Side-chain chemistry for a minibinder against a Verrucomicrobiae carrier domain

How does a small protein grip a surface where greasy methionines and leucines lie among serines, charged groups and exposed loop backbone? Covering the nonpolar parts pays, but any polar group buried along the way loses its water and needs a new partner. That is the problem posed by our target, a carrier domain-containing protein from Verrucomicrobiae.

Here is the target sequence: MEHELLDLIRTEILDSAEPLTPRGDLFGAGLDSMRIMQLLLVIEDRFDVAIDPADLSRGNFSTAEKIAALVAEKQAPASR

We start from this 94-residue minibinder: SLTKNQVITIMRLLIGFLFLLMESVDEGKPASVLQKIVDRAREVFEYYQGELPKGFVKAYEEFLKEVEKNPKDAKKIAKKYRKKAVKELNKVIN

Co-folded model of the target and the binder:
């Protein structure tokens, strides 16, 4: 999942030839508010999850590692 | 209750939906994609609106009403309300 997310962000959101790292600063790599919203929609479709509005105020989008953790939390099987 | 920085973050993200809608129209995305963007914007806005400045809330409410009424004009409407929403954001920042 983390590898898939890194490739998705690099190719579909940032359109960057440079590789991303799990702890790399995504805002420094070009992530902005528009791209965060685009990423949200792509993630929900690709990983079949629902990202709650409450998650948006927590600053979960600064690294791929944090985004992957959020996605994994929403995939957790406790209720599925 | 959100901090000032969290309020600014949410306002920036809501403005991000406006930019995304404009970009999606320019890219020729189908109406279903444009509607998904609007639906998500409404969901996030409604969740946080009680925390946001009144002027920003008014502008974003008008955006949602106009774009849902006139989806064929989505880019023009998003551009209009992006300018208003950014003006409200700048009042909070400065």
């Amino acid at each position: 999942m983390e590898h898939e997310l890194l490739d998705l962000i690099r190719t579909e959101i940032l359109d960057s030839a440079e590789p991303l790292t799990p702890r790399g600063d995504l805002f420094g790599a070009g992530l902005d508010s528009m791209r965060i919203m685009q990423l949200l929609l792509v993630i929900e479709d690709r990983f079949d999850v629902a990202i709650d509005p409450a998650d948006l105020s927590r600053g979960n989008f600064s690294t791929a590692e944090k985004i992957a953790a959020l996605v994994a939390e929403k995939q957790a099987p406790a209720s599925r | 209750s959100l901090t000032k920085n969290q309020v600014i973050t949410i306002m920036r993200l809501l403005i991000g939906f406006l930019f995304l809608l404009m970009e999606s129209v320019d890219e020729g995305k189908p109406a279903s994609v444009l509607q998904k963007i609007v639906d998500r914007a409404r969901e996030v806005f409604e969740y946080y609106q009680g925390e946001l400045p009144k002027g920003f809330v008014k502008a974003y409410e008008e955006f949602l009403k106009e774009v849902e009424k006139n989806p064929k004009d989505a880019k023009k409407i998003a551009k209009k309300y992006r300018k208003k929403a950014v003006k409200e954001l700048n009042k909070v920042i400065n």

All structures here are computer models, and all effects on binding are predictions drawn from them, not measurements. The binder meets the target with its first two helices. We compare each variant with the parent, meaning the best design up to that point.

We begin in helix 1 with Leu13Phe, which is predicted to improve binding greatly. Leucine rests against the target's Ser33, Ile36 and Met37. Phenylalanine keeps these partners and also reaches Leu56 and Ser57 in a target loop. The binder's Ile10 lets go of those loop residues, and its Tyr48 loses a hydrogen bond to the target's Ala54 backbone, but a ring spanning helix and loop apparently outweighs the losses. This variant becomes the parent.

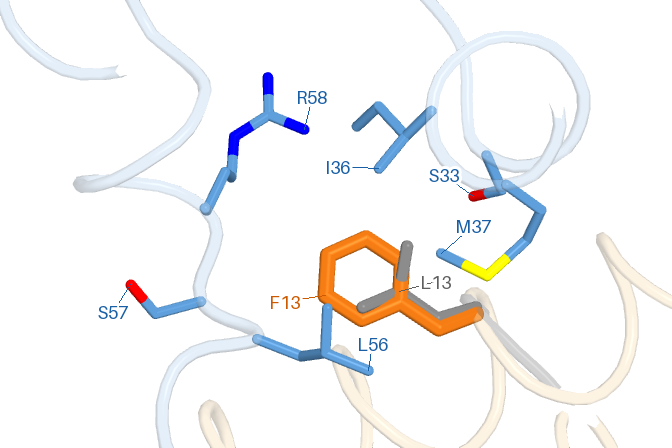
Leu13Phe, with the old side chain in gray, the new one in orange, and target residues Ser33, Ile36, Met37, Leu56, Ser57 and Arg58 in blue. In every panel, a dashed line is a polar contact in that particular model; some don't hold up in repeat predictions, and the text doesn't count them.

In helix 2, Ile37Val leaves predicted binding about the same. Isoleucine only grazes the target's Leu41, while valine sits more snugly against it. Either branched, nonpolar side chain seems adequate, and we keep isoleucine.

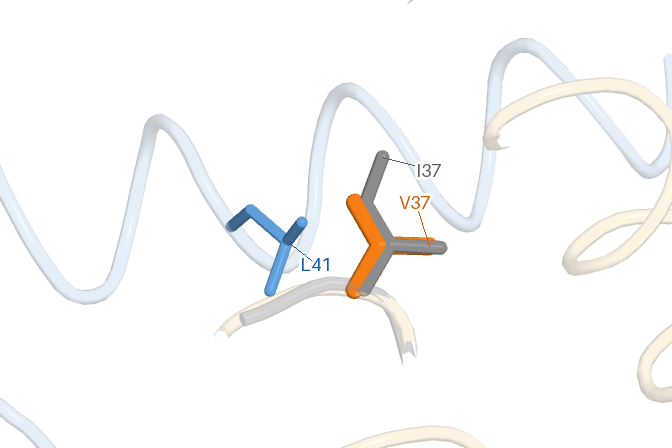
Ile37Val beside the target's Leu41.

At the same position, Ile37Tyr is predicted to impair binding severely. Tyrosine also lies against the target's Leu41, but the binder's Leu20 and Glu23 both lose touch with the target's Met34. The bulky ring may shift how the binder sits, at the expense of helix 1.

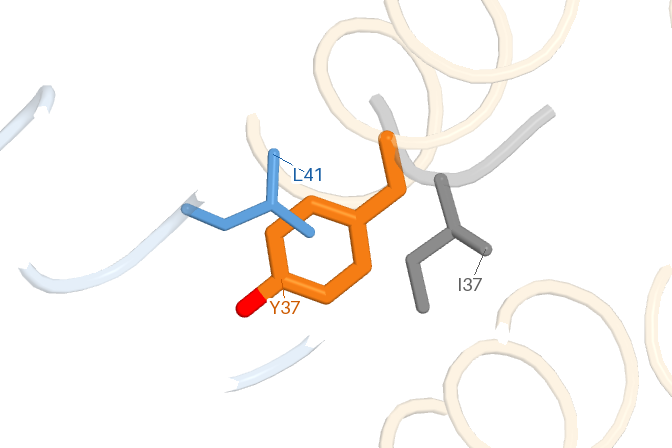
Ile37Tyr with the target's Leu41.

Leu20Trp, in helix 1, is expected to impair binding sharply. The parent's leucine nestles among the target's Met34, Met37 and Gln38. With tryptophan, the model finds no reliable bound arrangement, so we have no new contacts to read. The indole is plausibly too large for the space.

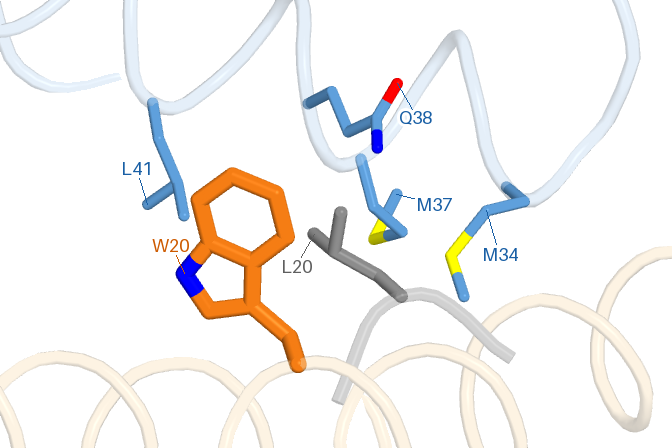
Leu20Trp among target residues Met34, Met37, Gln38 and Leu41.

For Ile37Arg, the prediction is greatly impaired binding. Isoleucine's light touch on the target's Leu41 gives way to a complex that cannot be modelled with confidence. Taken with valine and tyrosine, this suggests that the position suits compact, nonpolar side chains.

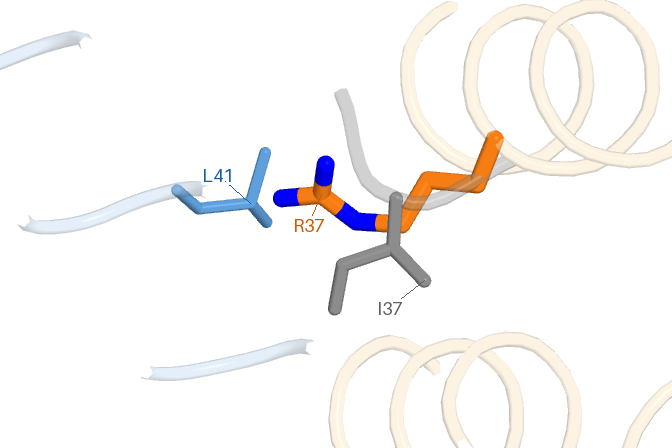
Ile37Arg next to the target's Leu41.

Arg40Lys, in helix 2, is predicted to improve binding. On the target, arginine contacts Leu41, forms a salt bridge with Glu44 and hydrogen-bonds to the Ile51 backbone. Lysine does all this and also presses against the target's Leu40 and Glu44, so its slimmer tip may fit better while supplying the same charge. Meanwhile the binder's Ile37 settles onto Leu41, although its Glu43 comes close to the like-charged Asp52 of the target. We carry lysine forward.

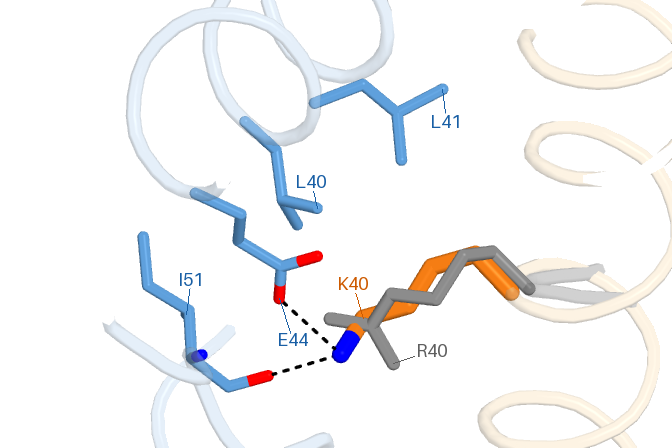
Arg40Lys with target residues Leu40, Leu41, Glu44 and Ile51.

Thr9Gln, in helix 1, makes little difference to predicted binding. The longer glutamine turns a glancing contact with the target's Arg58 into a fuller one, with no evident benefit. Threonine stays.

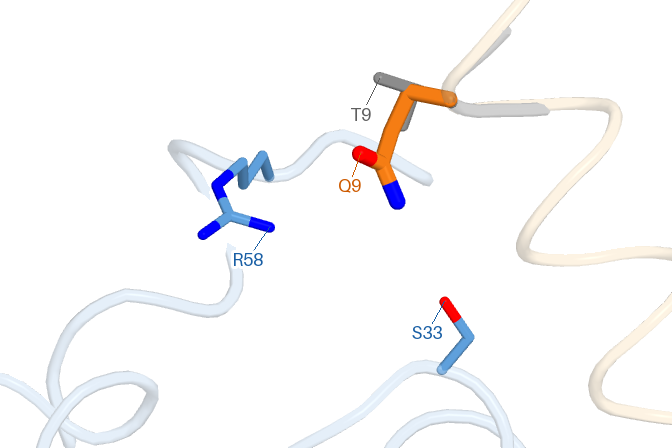
Thr9Gln near the target's Ser33 and Arg58.

Farther along that helix, the charge reversal Glu23Lys is computed to improve binding. Both side chains lean on the target's Met34, so the contacts do not explain the gain. One possibility is that a positive charge better complements a target that is acidic overall. Lys23 joins the parent.

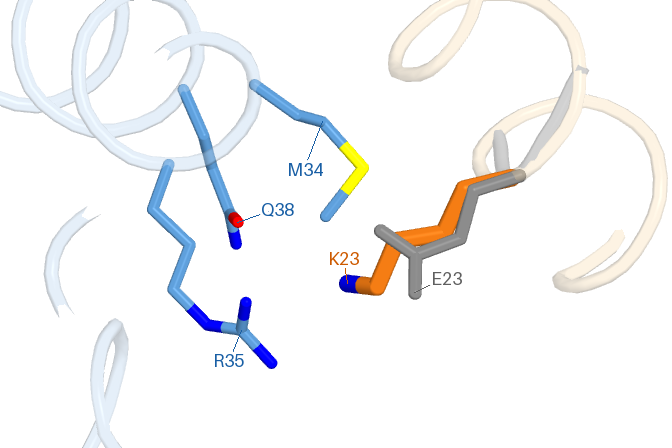
Glu23Lys alongside target residues Met34, Arg35 and Gln38.

Leu20Asn is predicted to impair binding heavily. Of leucine's target partners, asparagine retains Gln38 but gives up Met34 and Met37, and the binder's Lys23 loses Met34 as well. A short polar amide probably covers methionines poorly. Together with tryptophan, it points to a need for a nonpolar side chain of moderate size.

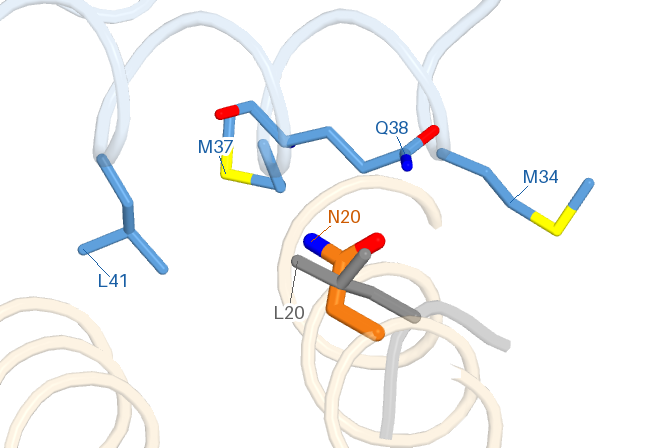
Leu20Asn with target residues Met34, Met37, Gln38 and Leu41.

With Arg12Glu, in helix 1, predicted binding is essentially unchanged. Either residue merely brushes the target's Ser33, which may be why charge matters so little here. The parent keeps arginine.

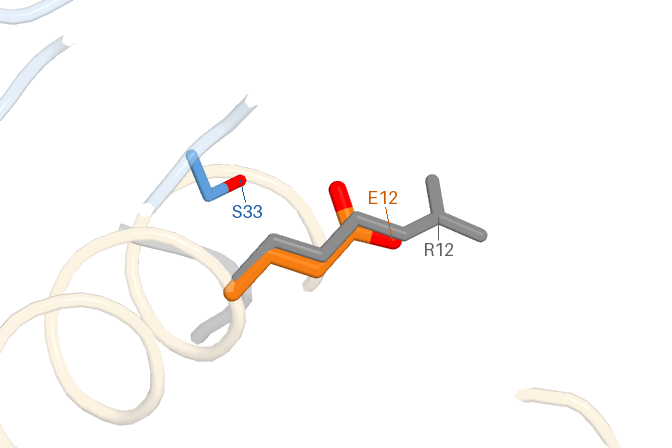
Arg12Glu beside the target's Ser33.

Val44Ile, in helix 2, is predicted to be about neutral. Both residues rest on the target's Pro53 and Leu56, and the binder's Lys40 fits more closely against the target's Glu44 in the variant. Valine seems to cover this patch well enough, and it remains.

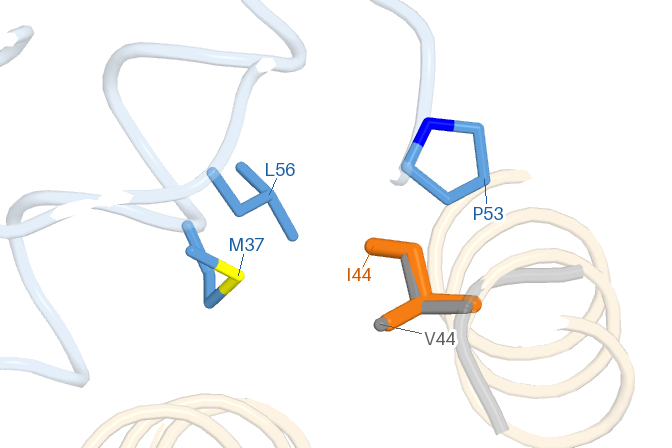
Val44Ile facing target residues Met37, Pro53 and Leu56.

Lys40Gln is expected to impair binding greatly. Lysine lies along the target's Leu40 and Leu41, pairs with Glu44 and hydrogen-bonds to the Ile51 backbone, whereas the glutamine variant has no trustworthy placement on the target. Arginine and lysine both form the salt bridge and neutral glutamine cannot, so the missing charge is the likely cause.

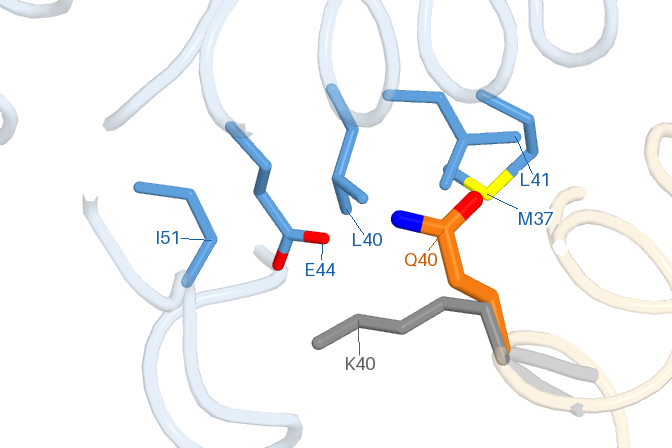
Lys40Gln laid onto the parent's pose, with target residues Met37, Leu40, Leu41, Glu44 and Ile51.

Back in helix 1, Phe19Lys has no appreciable effect on predicted binding. Lysine contacts the target's Met34 as the ring does, presumably through its hydrocarbon stem. We stay with phenylalanine.

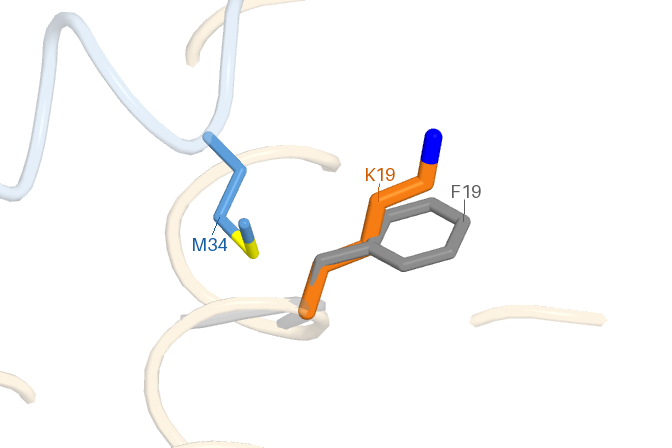
Phe19Lys next to the target's Met34.

Thr9Tyr is predicted to impair binding severely. Threonine sits against the target's Arg58 in this parent. Tyrosine adds contact with the target's Ser57 and hydrogen bonds to the backbone of Leu56 and Arg58, and the binder's Glu43 is no longer close to the target's Asp52. However, the binder's Phe13 loses the target's Ser33 and Ser57. Since glutamine is tolerated here, the trouble may be a rigid ring disturbing its neighbour on the helix.

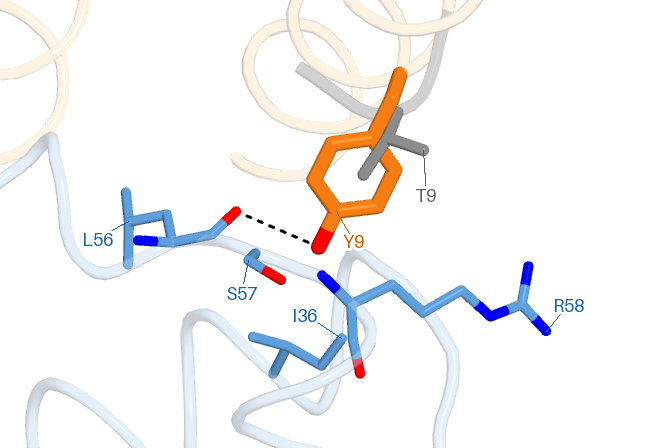
Thr9Tyr with target residues Ile36, Leu56, Ser57 and Arg58.

Tyr48Glu, in helix 2, is computed to impair binding by a wide margin. Tyrosine lies on the target's Pro53 and hydrogen-bonds to its backbone, while glutamate only skims the target's Leu56. The likely reason is that a carboxylate offers neither a flat face for proline nor a donor for a backbone carbonyl.

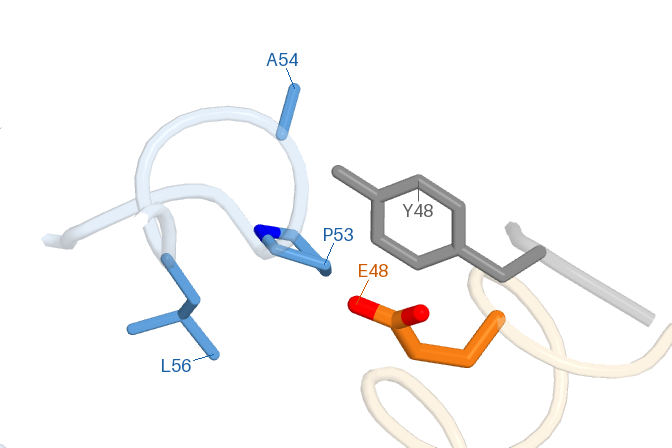
Tyr48Glu near target residues Pro53, Ala54 and Leu56.

Phe13Tyr is predicted to impair binding. The ring still meets the target's Ser33, Ile36, Met37 and Leu56, but leaves Ser57. The binder's Ile10 regains Leu56 and Ser57, and its Tyr48 hydrogen-bonds to Ser57, without making up the difference. The added hydroxyl may be awkward to bury in this largely nonpolar spot, and phenylalanine stays.

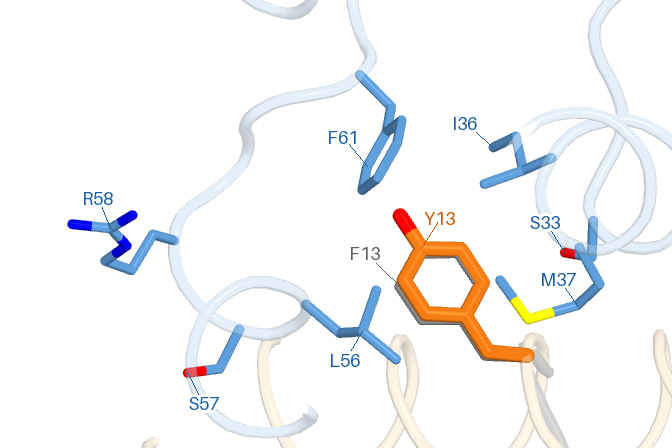
Phe13Tyr among target residues Ser33, Ile36, Met37, Leu56, Ser57, Arg58 and Phe61.

The best design overall carries Leu13Phe, Glu23Lys and Arg40Lys. Its interface is modelled with confidence, and it is predicted to bind far better than the starting design.

Here is its sequence: SLTKNQVITIMRFLIGFLFLLMKSVDEGKPASVLQKIVDKAREVFEYYQGELPKGFVKAYEEFLKEVEKNPKDAKKIAKKYRKKAVKELNKVIN

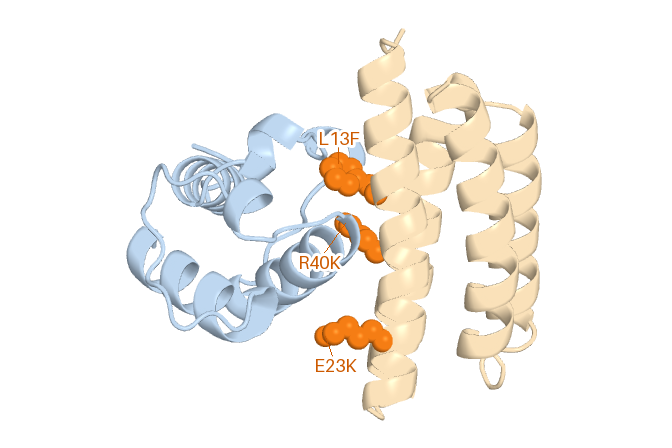
The whole final complex, with the target in pale blue, the binder in pale orange, and the side chains changed by Leu13Phe, Glu23Lys and Arg40Lys as orange spheres.

So what does this target want? On binder helix 1, the predictions favor phenylalanine at 13 to bridge the target's helix and loop, leucine at 20 to cover its methionines, and lysine over glutamate at 23. On helix 2, they favor a positive charge at 40, preferably lysine, facing the target's Glu44, tyrosine at 48 against its Pro53, and valine or isoleucine at 37 and 44. Binder positions 12 and 19 appear more forgiving. The predictions argue against tyrosine at 9 or 13, oversized side chains at 20 or 37, a small polar one at 20, a neutral amide at 40, and an acid in place of the ring at 48.